# A minibinder on a Chlorella thioredoxin domain

The binder covers a mixed surface on a thioredoxin domain-containing protein from Chlorella: an exposed tryptophan, a polar loop running into a helix, and a hydrophobic patch rich in proline. All structures and outcomes here are computed predictions, and none comes from an assay.

Target: MQAPQLVTPTPLADAAALADALQRDRLQVVELYADWAGPTQALPTFWRKVAMEHGGQLPLDLSTACYEKCHDAPALAGHSSTSQPKFLLFKGGKQVACVEGVDPPGLLAAVNKQLAAASGAAAAHRSSDSEEE

Starting binder, 63 residues: MEEAKRRMREAGFTDEEIEEMIEESREEAERIAGLRDLEEAIEYFKGFIFGEFAIALLKELRQ

Co-folded model of the target and the binder:
Amino acid sequence: MQAPQLVTPTPLADAAALADALQRDRLQVVELYADWAGPTQALPTFWRKVAMEHGGQLPLDLSTACYEKCHDAPALAGHSSTSQPKFLLFKGGKQVACVEGVDPPGLLAAVNKQLAAASGAAAAHRSSDSEEE
Amino acid sequence: MEEAKRRMREAGFTDEEIEEMIEESREEAERIAGLRDLEEAIEYFKGFIFGEFAIALLKELRQ
């Protein structure tokens, strides 16, 4: 068992870093923020809660991306910079949710839904890969 | 504020977590107030769970 780690989002410097992060086979939660605002500082308790509910470590990858530095990324093609942060959830390289602003009930519901679906989707994905079906 | 707290409790946040997040929202309001004028700062908080609280604080800080 590893020692618990503080929840520290991974800053994604550009579109290439974002693309690499989205290739991971884990739920990707990306805070998309406007350059002037920077990443929100209103959620440390939220992410700590999620980590504690999962054994002291996040069961997902948490990243931040500045819209102005990453806007040419294909994954962000439908998004524009807004004042509010957006929390984009990606699974299998595809956006599966978007939570606008600091909305912990909405974000927690989206995260929990995708964690449950990611487990089932991974199993279903393997089953439907023609190995046995 | 009470509606926001109810939503947080219904989502499974404890009272301690809620109070910590209210304080985090206060700190965010103070940070944003230093970066943008009132109208732009209000837009930043419209989607926040404690947005009405943050907006009231922004207006108070203009005094």

Substitutions always refer to the binder. Each design is built on and compared with the current lead, initially the starting binder.

## The binder's loops

True or false: R9K+L35P+R36P+F48Y weakens binding.

Prediction: True. Binder Y48 adds a hydrogen bond to target T40, but P35 loses the leucine's contact with target W36, and binder G47 loses its backbone hydrogen bond to target Q84. Adjacent prolines may constrain the loop too much.

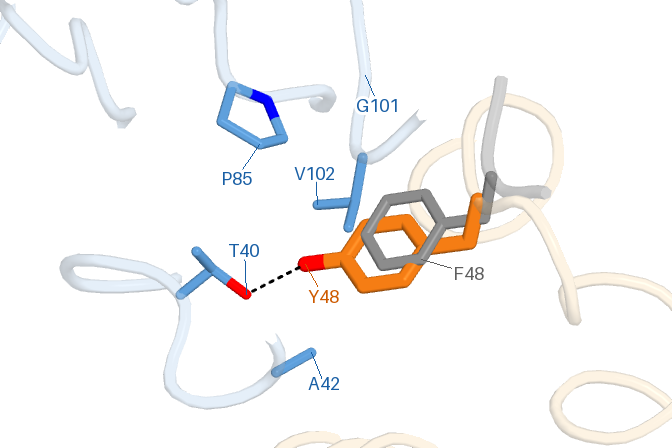
F48Y near target T40, P85 and V102, with the old side chain gray, the new one orange and target residues blue. Dashes in these pictures mark polar contacts in a single prediction; only those that persist from model to model count as bonds in the text.

Is F13S+E17L+E43W+K46T a downgrade from the current lead?

Prediction: Yes, a downgrade. Binder F13 nestles against target F46, K49, P104 and L108, whereas little serine only grazes K49. Leucine at 17 keeps its packing but cannot form the salt bridge to target K49. Either loss could contribute.

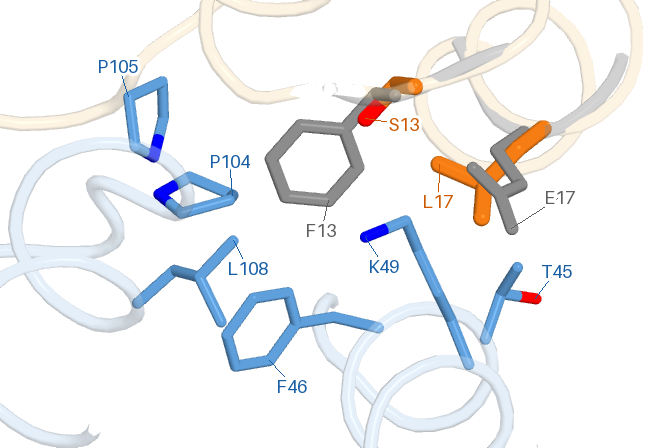
F13S and E17L near target T45, F46 and K49.

How does S25N+I49L affect the bound state?

Prediction: It is stabilised, and this becomes the current lead. Binder N25 brushes target A42. Like isoleucine, L49 rests on target P104 and P105 and bonds backbone to backbone with V102. Such similar contacts leave the gain unexplained.

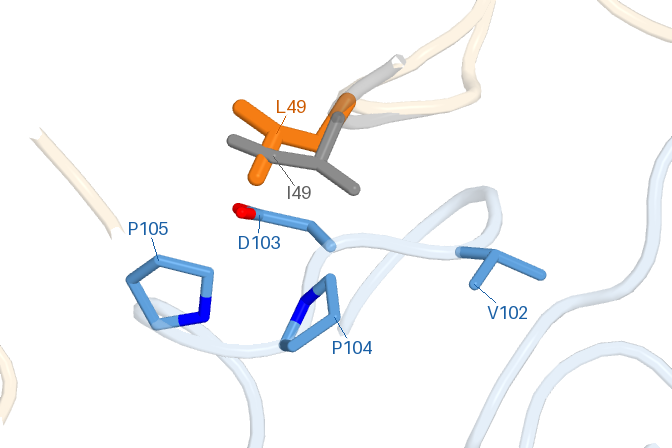
I49L beside target V102, P104 and P105.

## Helix 2 and the neighbouring loops

True or false: F13K+E24V makes a weaker binder.

Prediction: True, much weaker. Lysine at 13 makes none of the ring's hydrophobic contacts. Valine at 24 still meets target A42 and P44, but cannot replace glutamate's hydrogen bonds to the side chain and backbone of target T45.

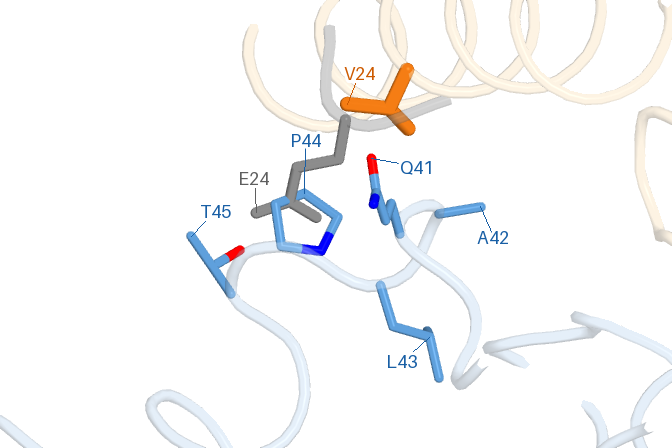
E24V beside target A42, P44 and T45.

Should M8F+E20A+F48R+L49F count as a downgrade?

Prediction: Yes. Binder R48 gives up the ring's contact with target P85, and F49 loses target P104 and the backbone bond to V102. Alanine at 20 cannot hydrogen-bond to target T45. Binder F8 keeps methionine's partners, target P104 and P105.

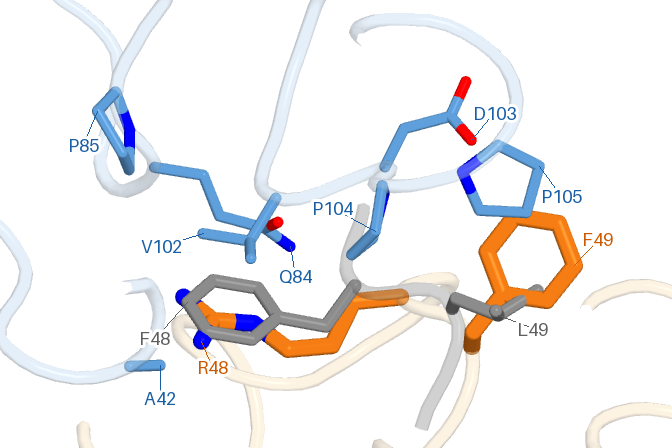
L49F and F48R near target P85, V102 and P104.

What does E17N+E24Q+Y44L+F48E do to the bound state?

Prediction: It is destabilised. Binder Q24 preserves both hydrogen bonds to target T45, but N17 loses the salt bridge to target K49. Replacing the rings at binder positions 44 and 48 removes both contacts with target P85, a plausible cost because proline stacks well against aromatic rings.

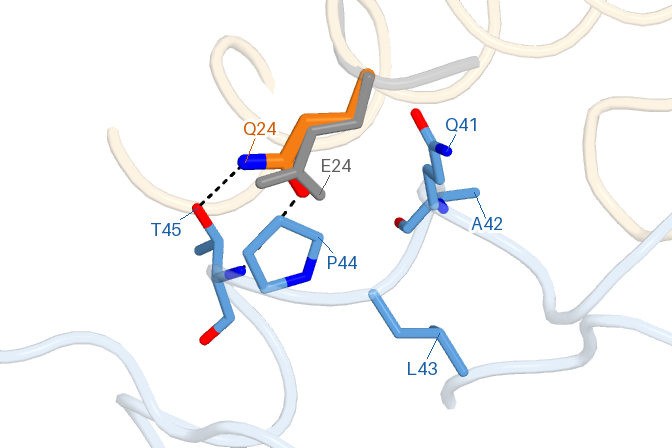
E24Q beside target A42, P44 and T45.

True or false: E28A+L35I weakens binding.

Prediction: True. Binder E28 hydrogen-bonds to target T40 and the backbone of Q41, while alanine hardly reaches T40. Since I35 still lies against target W36, position 28 is the likelier cause.

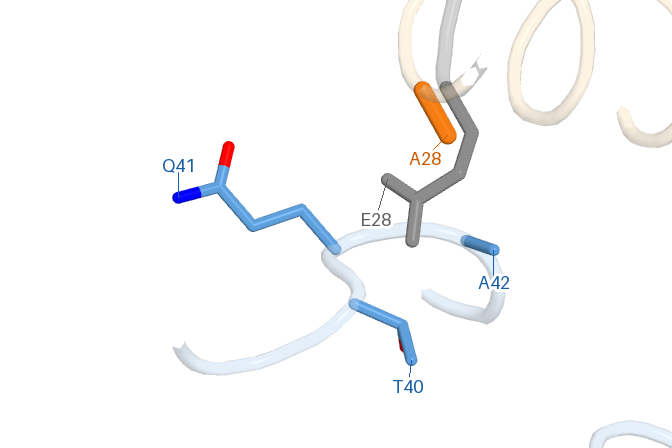
E28A facing target T40, Q41 and A42.

Is F13L+E17Q+L35M+G47H a step down?

Prediction: No, essentially a lateral move, and the current lead stays. Binder L13 touches only target K49, and Q17 loses the salt bridge. Histidine at 47 may compensate by packing against and hydrogen-bonding to target Q84, with a backbone bond to V102. Binder M35 retains target W36.

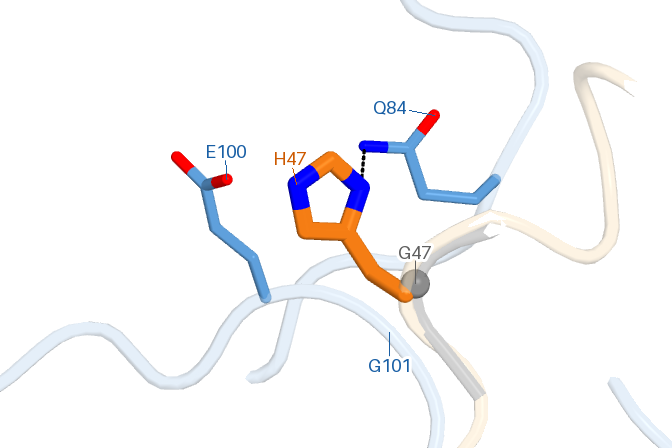
G47H near target Q84, E100 and G101.

## Helix 1 and the surface around target W36

How does the bound state respond to R7K+F13K+E20Q+R36K?

Prediction: It is greatly destabilised, with no reliable binding geometry from which to read contacts. Both designs containing F13K fare very poorly, suggesting that a charge suits this hydrophobic site badly, though neither isolates it.

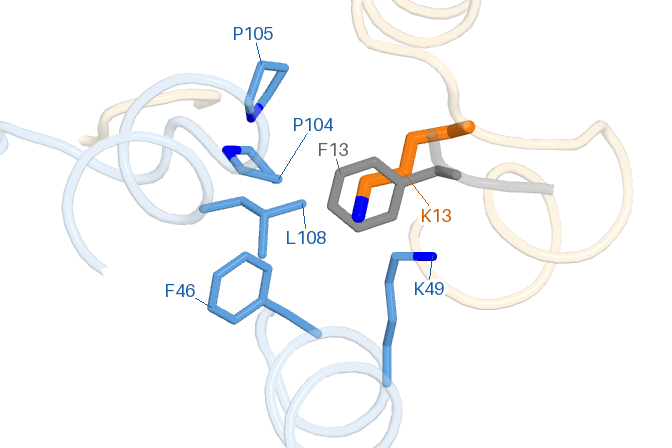
F13K, overlaid on the current lead's pose, near target F46, K49, P104 and L108.

True or false: M8F+E20D+I32L+R36Q lowers affinity.

Prediction: True, by a large margin. Binder F8 still meets target P104 and P105, but binder L49 loses P104, perhaps through crowding. D20 drops its hydrogen bond to target T45, while binder L32 and Q36 stay on target W36. These modest changes do not fully explain the drop.

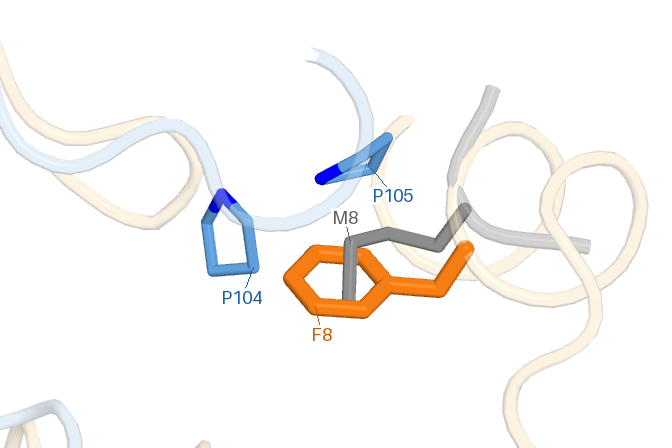
M8F against target P104 and P105.

Is E27K+E30K+R36P+D37T a downgrade?

Prediction: No, an upgrade, and it becomes the current lead. Proline replaces arginine against target W36, and binder R7 gains packing on target P105. The other three positions make no lasting target contact. A stiffer loop or reduced negative charge might help, but R36P also appears in a weaker design, alongside L35P.

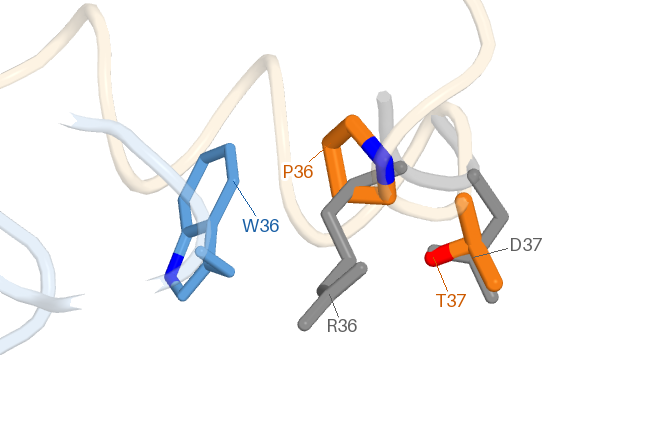
R36P and D37T near target W36.

What is the impact of R7K+R31Y+L35Q+P36I on the bound state?

Prediction: It is strongly destabilised. Binder R31 donates hydrogen bonds to the backbone of target A37 and P39, whereas tyrosine only skims this region. K7 loses the salt bridge to target D103. Binder Q35 and I36 both remain against target W36.

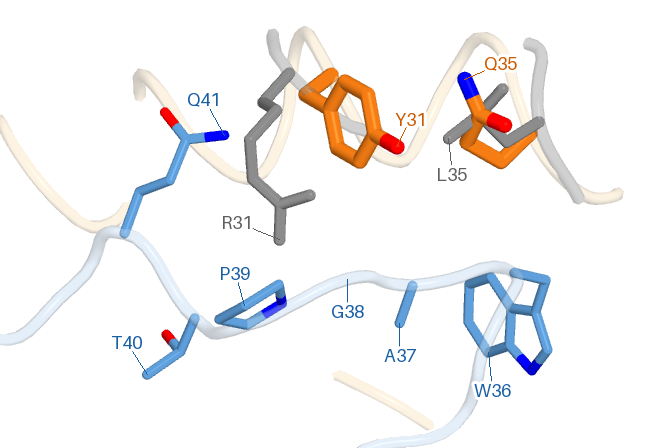
R31Y and L35Q near target W36, A37, P39 and Q41.

True or false: R7F+M8D+A11V+E28D weakens binding.

Prediction: True, markedly. Aspartate at 8 abandons target P104 and P105, a nonpolar surface ill suited to a carboxylate, and binder F13 loses target P104 and L108. F7 and V11 touch target P105, but the bridge to D103 is gone. Binder D28 keeps both hydrogen bonds, pointing toward helix 1 as the problem.

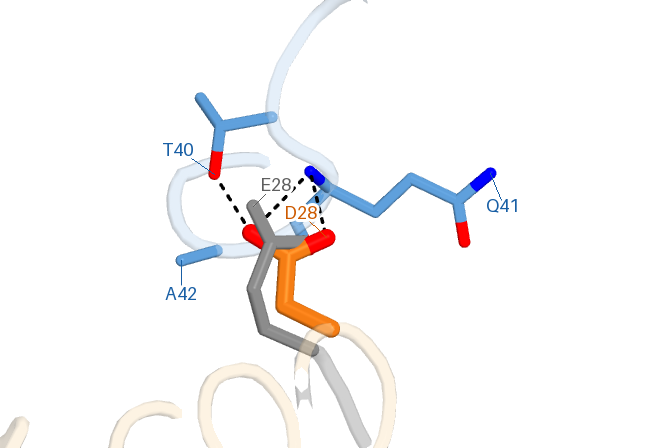
E28D beside target T40, Q41 and A42.

## The periphery and the central contacts

Should A4P+R26K+F53L+A54Q be considered a downgrade?

Prediction: No, an upgrade, and it is carried forward as the current lead. None of these positions contacts the target steadily, before or after. Binder E28 gains packing on target A42, so the benefit may come indirectly from how the helices settle.

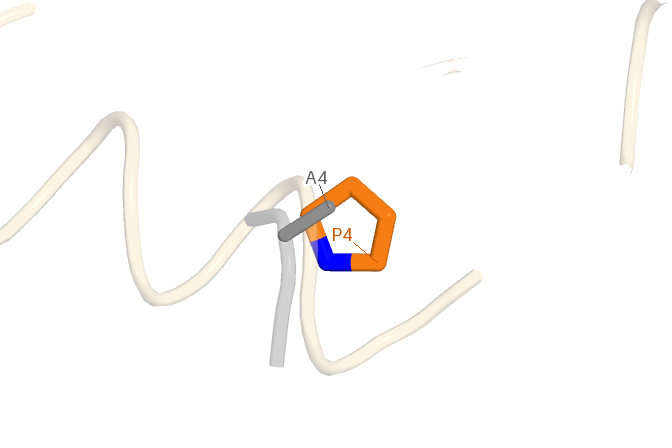
A4P, with no target residue close enough to be drawn.

How does E17A+E28M affect the bound state?

Prediction: It is greatly destabilised. Alanine at 17 loses the bridge to target K49, and methionine at 28 touches target T40 without glutamate's hydrogen bonds. New bonds from binder N25 and R31 to this target loop apparently do not compensate.

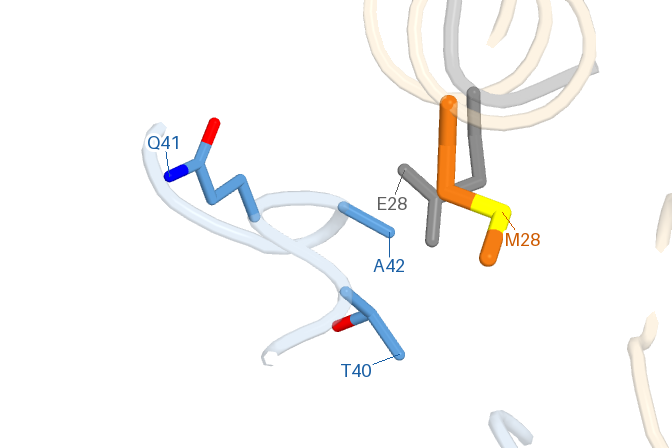
E28M beside target T40, Q41 and A42.

True or false: F13W+E28Q+G47A+L49W makes a weaker binder.

Prediction: True, far weaker. Both tryptophans keep their predecessors' partners, and A47 retains its backbone bond to target V102. However, binder R7 and M8 lose target P105, suggesting that the larger rings displace helix 1. Binder Q28 also loses the hydrogen bonds to target T40 and Q41.

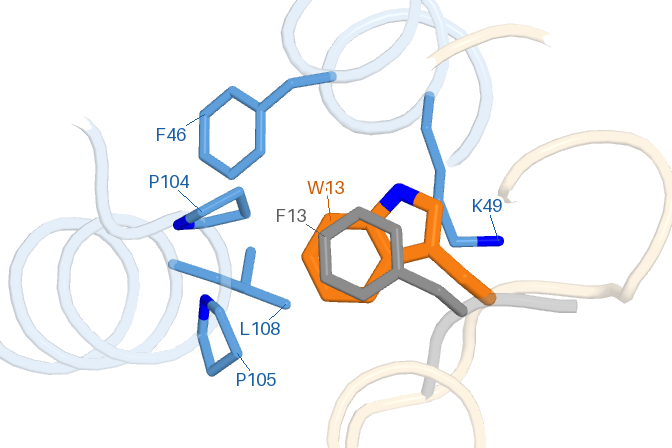
F13W against target F46, K49, P104 and L108.

Is F13V+R31S+I32A+G47M a downgrade?

Prediction: Yes, a large one, and the binder's placement is too uncertain to assign contacts. Three side chains shrink where the current lead meets the target, including binder I32 against target W36 and A37. Lost packing and hydrogen bonds are plausible causes.

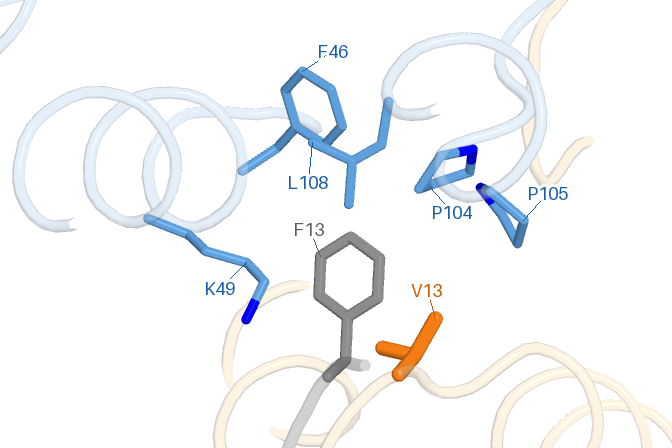
F13V, overlaid on the current lead's pose, near target F46, P104 and L108.

What does R7K+E20D do to the bound state?

Prediction: It is essentially unaltered, and the current lead stays. Binder K7 loses the salt bridge to target D103. The shorter D20 loses the bridge to target R48 and the hydrogen bond to T45. These interactions seem dispensable, so the earlier large drops involving either substitution probably arise mainly from its companions.

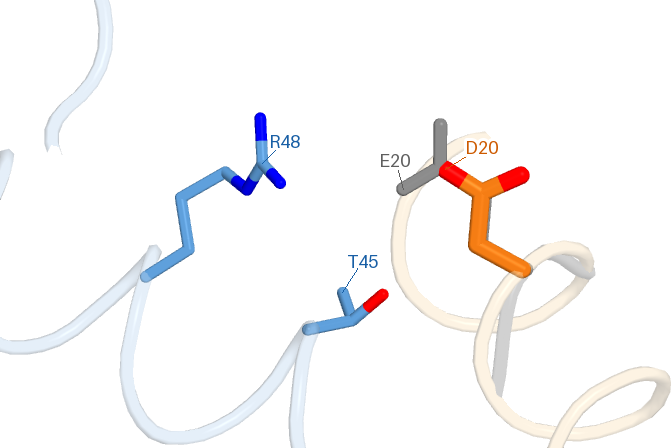
E20D near target T45 and R48.

## The whole interface

The best design combines S25N+I49L, E27K+E30K+R36P+D37T and A4P+R26K+F53L+A54Q. It is predicted to bind far better than the starting binder, with a confidently modelled interface.

Final binder: MEEPKRRMREAGFTDEEIEEMIEENKKEAKRIAGLPTLEEAIEYFKGFLFGELQIALLKELRQ

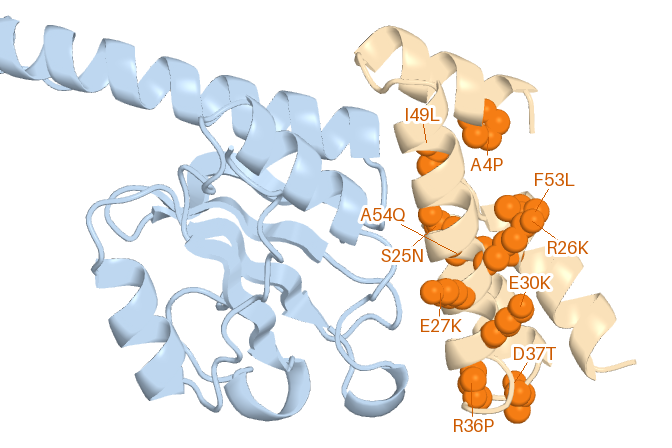
The final complex, with the target pale blue, the binder pale orange and side chains that differ from the start as orange spheres.

## What this target wants

Every design changes several positions, so individual preferences are inferences.

Around target P104 and P105, the predictions favor fitted hydrophobic side chains: binder M8, F13 and L49. Leucine at 13 is tolerated in one combination. Avoid charge at 8 or 13, small residues at 13, and extra bulk around these prolines.

Along target A37 to T45, they favor long polar side chains that reach the backbone: binder E24, E28 and R31. Every design replacing one of these is predicted to bind more weakly.

Elsewhere, they favor aromatic binder Y44 and F48 over target P85, nonpolar I32, L35 and P36 against target W36, and an intact backbone bond from binder position 49 to target V102. The salt bridges from binder positions 7, 17 and 20 appear more negotiable, so preserve the packing and backbone hydrogen bonds first.